Mutating a nanobody against a SnoaL-like protein

The target is a SnoaL-like domain-containing protein from Actinomycetes, possibly a single domain of it: MTIKQLTLHAFQEFANGNLEPLRPLLHENFVEHNPNNPSGRDAFIESIAQAPVAAAELTLHRVIADDTHVVVHYLMTTPGTTQSVVDIWRFENHQIVEHWDVVQQL

The starting nanobody, numbered sequentially along its chain: QVQLVESGGGLVQAGGSLRLSCAASRSDLDYLIMGWYRQAPGKQRELVADISRGGSTNYADSVKGRFTIARDNAKNTAYLQMNSLKPEDTAVYYCNAALSESRRLKLWGQGTQVTVSS

In silico complex, binder last:
Amino acid sequence: MTIKQLTLHAFQEFANGNLEPLRPLLHENFVEHNPNNPSGRDAFIESIAQAPVAAAELTLHRVIADDTHVVVHYLMTTPGTTQSVVDIWRFENHQIVEHWDVVQQL
Amino acid sequence: QVQLVESGGGLVQAGGSLRLSCAASRSDLDYLIMGWYRQAPGKQRELVADISRGGSTNYADSVKGRFTIARDNAKNTAYLQMNSLKPEDTAVYYCNAALSESRRLKLWGQGTQVTVSS
């Protein structure tokens, strides 16, 4: 599977409440660049399981990838709030080693 | 890439028929529910019909008995047969796919105009 396919599969399962595909996909020393999220595989998973994205309505717009990065662009809708979100995932050896995001409040 | 490609809209006289198609561009995604919503000028977008991968259907009351939804899972394509069309069916029809059973993750098509003249 390509890194794009791995990311999309994990995103589909996450939307269904299943984080198991994400766990082996994250490197144990995974680095998070958003200061509101923890680095480290286990801490990151625990954090996103409690985050608004775990319950929001998600409208997928596009997925863009090169050999090392996957970019997922979607709308995140919660009561009273809609955000345009871009997640950037960097891969080494088919594992996620870094993450950035950009959020636009709509 | 990640697209729903819609076709089959147009202009038709009242009492006529149209068939809409919606093809999903990627074969490596799971399209659990496919269907159509419609939006008339000044109205909210409303569900018209949807169909699960297993073939379970759901229809808006206003179209029940006139519209039939079907899907071809091998082609990741849904079809909406619209019969006995009325002027009030005039709207932009948007294909939609749910990518999770929760329906929280979804795709939208660009929309196709259906115009029913009296």

All structures and binding effects here are computed predictions, and none is an experimental finding.

Is the interaction with the target likely to be reinforced by L105->Y and K106->L, made together in the nanobody's CDR3?

Result: No, it is likely to be severely undermined, and the starting design stays. Nanobody L105 lies against target F11, Q12, A15 and L58, a mostly nonpolar patch. K106 forms a salt bridge with target E57 while its backbone hydrogen-bonds to those of target L58 and L60. The variant cannot be placed reliably on the target. Tyrosine may be too bulky for the patch, and leucine gives up the charge pair, but their effects cannot be separated.

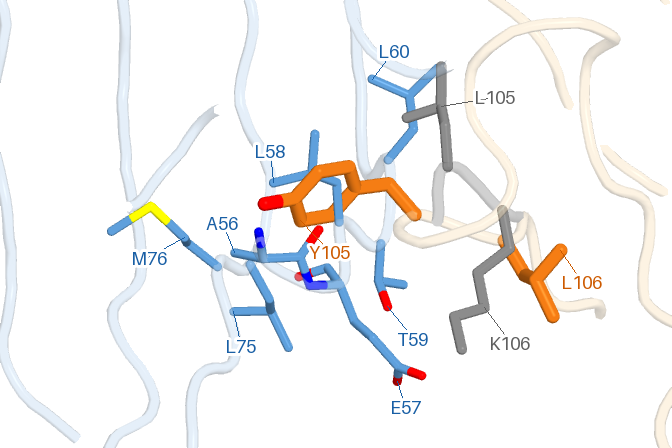
L105->Y and K106->L overlaid on the earlier pose near target A56 to L60, with old side chains gray, new ones orange and target residues blue. Throughout, dashed lines are the polar contacts of just the one model drawn; only those that persist from model to model count as bonds in the text.

True or false: compared with the starting design, S102->T in CDR3 changes binding very little?

Result: False; predicted binding improves, and T102 is carried forward. The serine hydrogen-bonds to the backbone of target A15, and its own backbone bonds to target N16. Threonine keeps the bond to A15 and rests against N16 in place of bonding to it. It plausibly helps by retaining the hydroxyl while adding a methyl group to fit against the target helix.

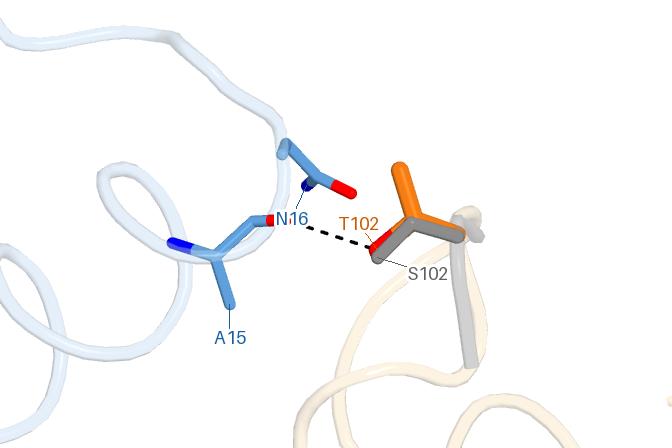
S102->T beside target A15 and N16.

What is the expected binding outcome of D30->G in CDR1?

Result: Probably greatly diminished binding, so D30 stays. The aspartate makes a hydrogen bond to target Q12 through its backbone, and with glycine no dependable binding arrangement emerges. Glycine could in principle make the same bond, so the contact does not explain the loss. The aspartate side chain may help hold the loop in shape.

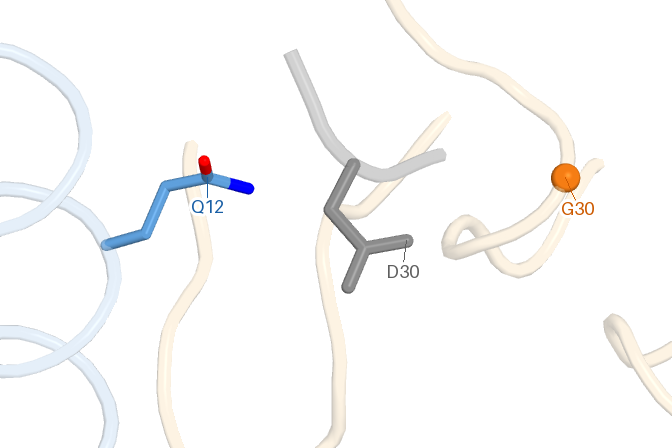
D30->G overlaid on the earlier pose near target Q12.

Does binding survive R104->F in CDR3 intact?

Result: No, it is predicted to weaken drastically, and R104 stays. The arginine side chain hydrogen-bonds to the backbone of target F14, A15, V53, A54 and A56 and nestles against A15, A54 and A55. Its main chain pairs with target L58. Backbone carbonyls at helix ends suit a positively charged hydrogen-bond donor. Phenylalanine offers neither charge nor donors, which probably explains why the variant finds no convincing position.

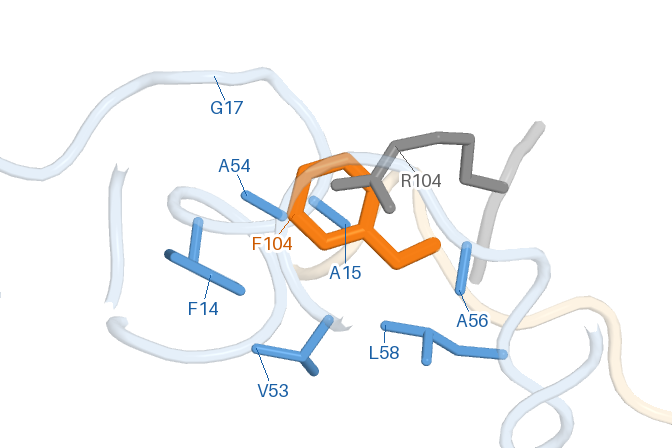
R104->F overlaid on the earlier pose among target F14, A15, V53, A54, A56 and L58.

Do the CDR3 mutations E101->G and K106->R together damage binding?

Result: They do; predicted binding suffers, and the pair is dropped. G101 keeps the backbone hydrogen bond to target N16 but loses the glutamate's packing against it. R106 preserves both the salt bridge to target E57 and the backbone pairing with L58 and L60. Elsewhere, nanobody S100 gains contact with target N16, and nanobody D28 loses contact with target Q5. Glycine's lost packing and greater flexibility could be responsible, though it is not tested alone.

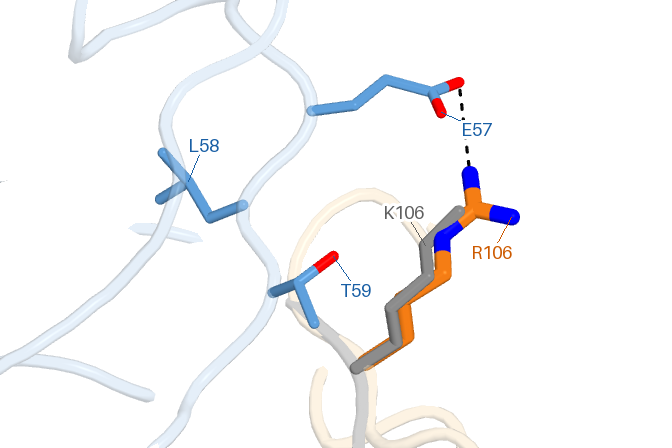
K106->R beside target E57, L58 and T59.

Is there any binding benefit from D30->S in CDR1 combined with R104->Q in CDR3?

Result: None. The pair is a major predicted liability and is discarded. The model cannot settle on a complex, so neither D30's backbone bond to target Q12 nor R104's bonds to the target backbone can be confirmed. Glutamine can donate hydrogen bonds, but it is shorter than arginine and uncharged. Either mutation, or both, could cause the loss.

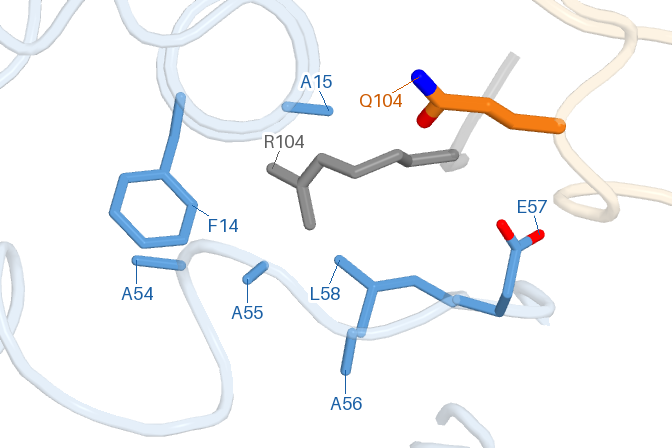
R104->Q overlaid on the earlier pose near target F14, A15 and A54 to L58.

Is the interaction likely to be reinforced by K106->S in CDR3?

Result: No, it is likely left about as it is, and the best design so far keeps its lysine. Serine loses the salt bridge to target E57 but maintains the backbone pairing with target L58 and L60. In CDR1, D28's contact with target Q5 and D30's bond to target Q12 also disappear. Position 106 seems to contribute mainly by lying alongside the target strand, with the charge pair dispensable.

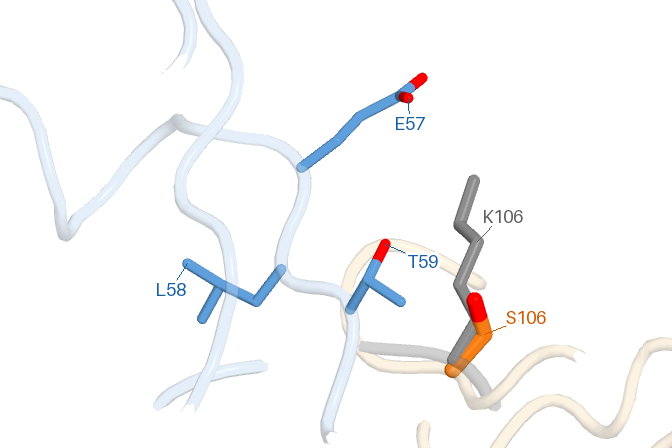
K106->S beside target E57, L58 and T59.

True or false: D28->I in CDR1 makes very little difference to binding?

Result: False; modelled binding improves, and I28 joins T102 in the best design so far. Aspartate touches only target Q5, whereas isoleucine also reaches target L8 on the same helix. Covering that leucine with a nonpolar side chain is a reasonable explanation for the gain. In CDR3, K106 gains packing against target E57, while L105 loses its contact with target A15.

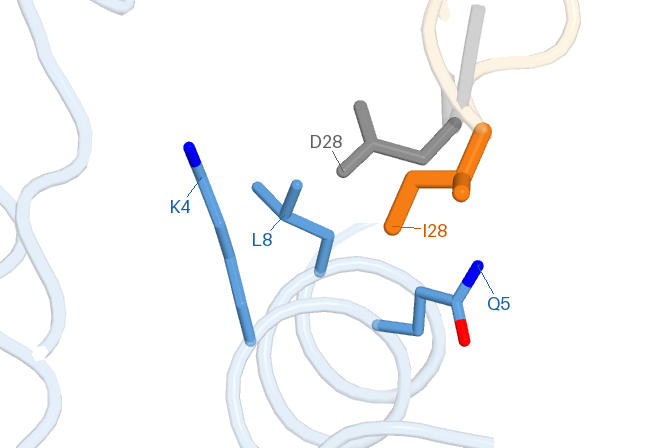
D28->I beside target K4, Q5 and L8.

What binding outcome is expected from R104->K and L107->D together in CDR3?

Result: Probably far weaker binding, and neither is kept. The variant has no trustworthy placement on the target. Lysine preserves the positive charge but lacks the broad guanidinium group with which R104 bonds to target F14, A15, A54 and A56. Aspartate puts a charge where L107 makes a nonpolar contact with target L60. Both look unfavorable, but neither is isolated here.

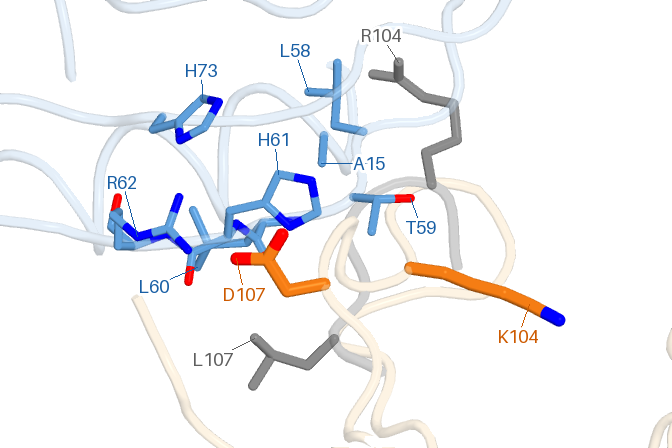
R104->K and L107->D overlaid on the earlier pose near target A15 and L58 to R62.

Does binding come through S100->R in CDR3 intact?

Result: No, it weakens sharply in the prediction, and S100 remains. The small serine sits against target A15, and with arginine the model finds no credible complex. A long, charged side chain may not fit so close to the helix, though crowding is only an inference.

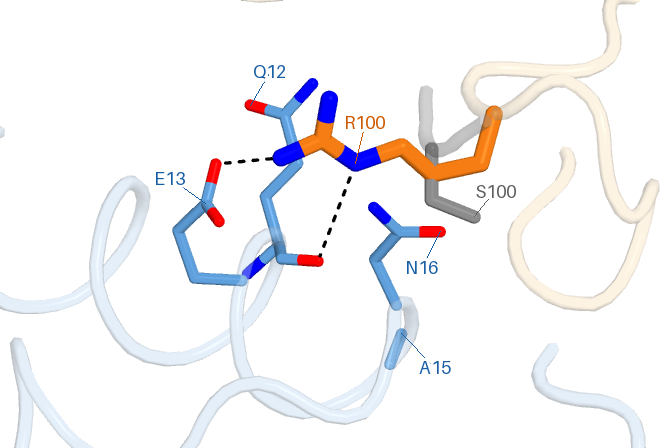
S100->R near target Q12, E13, A15 and N16.

Does R104->M in CDR3 damage binding?

Result: It does; computed binding suffers badly, and the arginine is retained. Methionine is long and flexible enough that it might mimic arginine's contact with target A15 and A55, but it cannot donate hydrogen bonds to the surrounding target backbone. No reliable complex emerges, suggesting that filling the space is not enough.

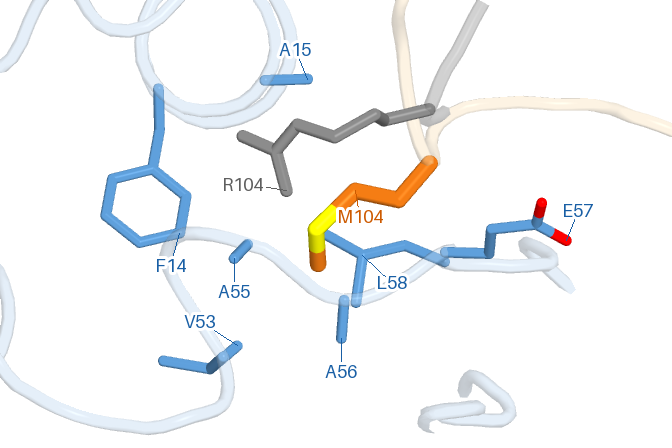
R104->M overlaid on the earlier pose near target F14, A15, V53 and A55 to L58.

Does L99->F in CDR3 bring any binding benefit?

Result: None. It is a predicted liability, so L99 stays. Phenylalanine keeps leucine's backbone hydrogen bond to target Q12, and nanobody L29 even gains contact with Q12. These contacts do not account for the decline, although the rigid ring may fit less comfortably than leucine.

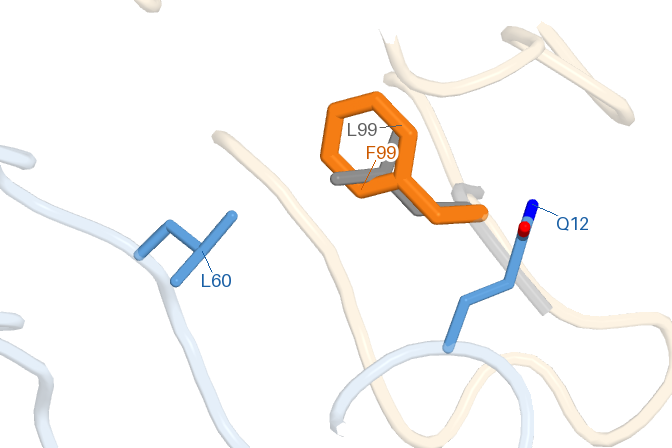
L99->F with target Q12 and L60.

Is the interaction likely to be reinforced by D30->S alone in CDR1?

Result: No, it is likely to be heavily undermined, and the mutation is rejected. In the best design so far, D30 only grazes target Q12, yet the serine variant cannot be positioned with confidence. Together with the glycine variant, this suggests an indirect role for aspartate, perhaps in loop structure. It also means the earlier loss with D30->S and R104->Q cannot be pinned on glutamine.

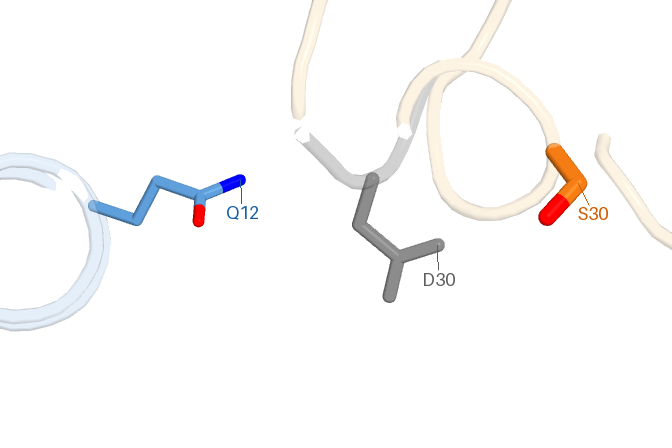
D30->S overlaid on the earlier pose near target Q12.

True or false: L99->T in CDR3 leaves binding nearly unchanged?

Result: False; predicted binding deteriorates greatly, and leucine is kept. Threonine touches target Q12 but loses the backbone hydrogen bond to it, while nanobody L105 regains contact with target A15. A shorter side chain that branches next to the backbone may shift the loop. Since phenylalanine keeps the bond and still fares worse than leucine, side-chain shape probably matters too.

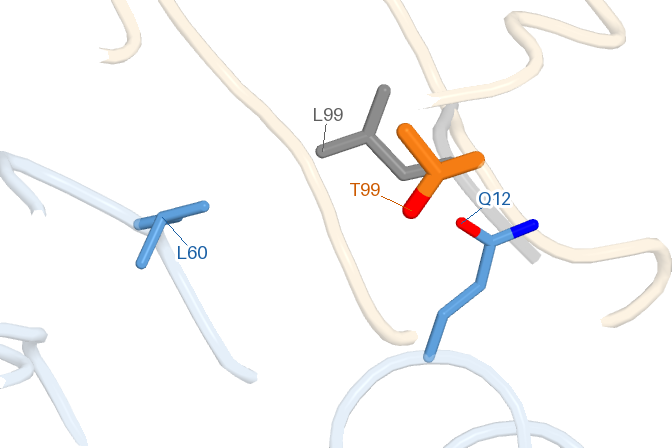
L99->T with target Q12 and L60.

What is the expected binding outcome of S27->V in CDR1 together with K106->R in CDR3?

Result: Probably improved binding, and both are carried forward. Serine has no consistent contact with the target, whereas valine lies against target K4 and L8, extending the nonpolar cover of that helix. R106 keeps the backbone pairing with target L58 and L60 but loses lysine's salt bridge and packing with E57. Nanobody L99, R104 and L105 gain packing against target Q12, A54 and A15, respectively. Valine is an appealing explanation, but neither mutation is tested alone.

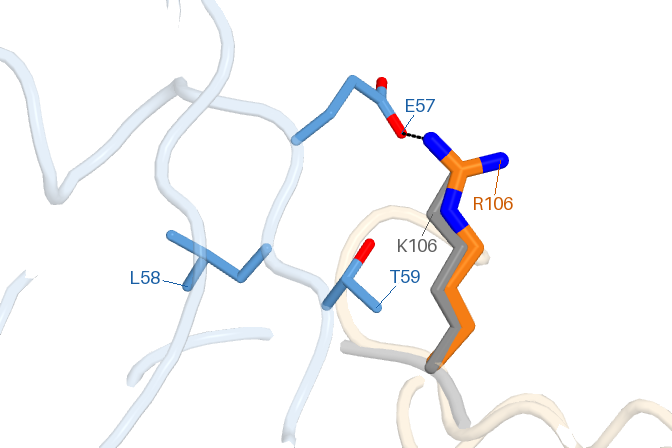
K106->R next to target E57, L58 and T59.

Does binding survive R104->H in CDR3 intact?

Result: No, it is expected to weaken severely, and R104 stays. Here arginine bonds to the backbone of target F14, A15, V53, A54 and A56, and also lies against target E57. The histidine variant yields no dependable complex. Shorter and usually neutral, histidine probably cannot span the same hydrogen-bond acceptors.

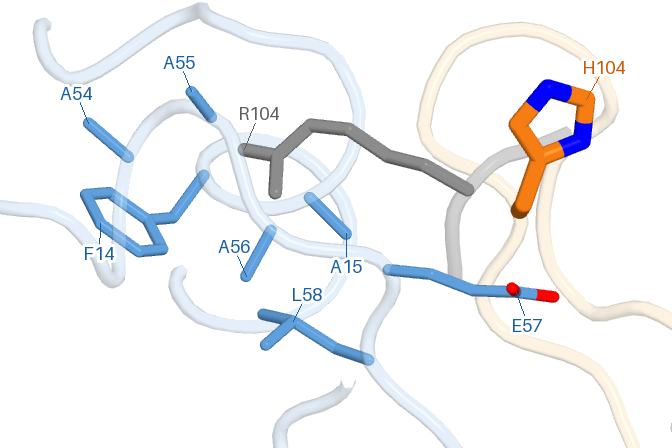
R104->H overlaid on the earlier pose near target F14, A15 and A54 to L58.

The best design overall carries S27->V, D28->I, S102->T and K106->R. It is predicted to bind far better than the starting nanobody, with moderate confidence in the modelled interface.

Its sequence is: QVQLVESGGGLVQAGGSLRLSCAASRVILDYLIMGWYRQAPGKQRELVADISRGGSTNYADSVKGRFTIARDNAKNTAYLQMNSLKPEDTAVYYCNAALSETRRLRLWGQGTQVTVSS

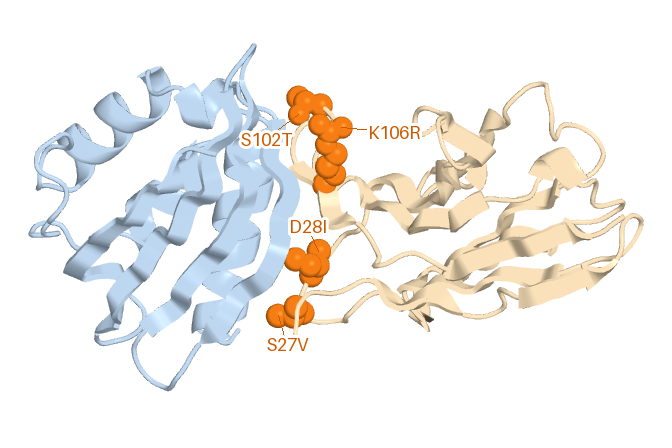
The whole final complex, with the target pale blue, the nanobody pale orange and side chains that differ from the start as orange spheres.

What does this target want from a binder? The predictions favor arginine at nanobody position 104, donating hydrogen bonds to the target backbone around F14, A15 and V53 to A56. They also favor backbone pairing from positions 104 and 106 to target L58 and L60, while the salt bridge to E57 appears optional. Nonpolar side chains suit the neighboring surfaces: nanobody L105 against target F11 and L58, L107 and framework V2 against target L60, and V27 and I28 against target L8. Along target Q12 to N16, the preferred nanobody residues are leucine at 99, a small serine at 100 and threonine at 102, with E101 retained.

The predictions argue against replacing nanobody R104, putting arginine at 100, or exchanging L99 for phenylalanine or threonine. They also disfavor trimming D30 to glycine or serine, however little it touches the target. Tyrosine at 105, leucine at 106, glycine at 101 and aspartate at 107 warrant caution, though each is tested only alongside another mutation.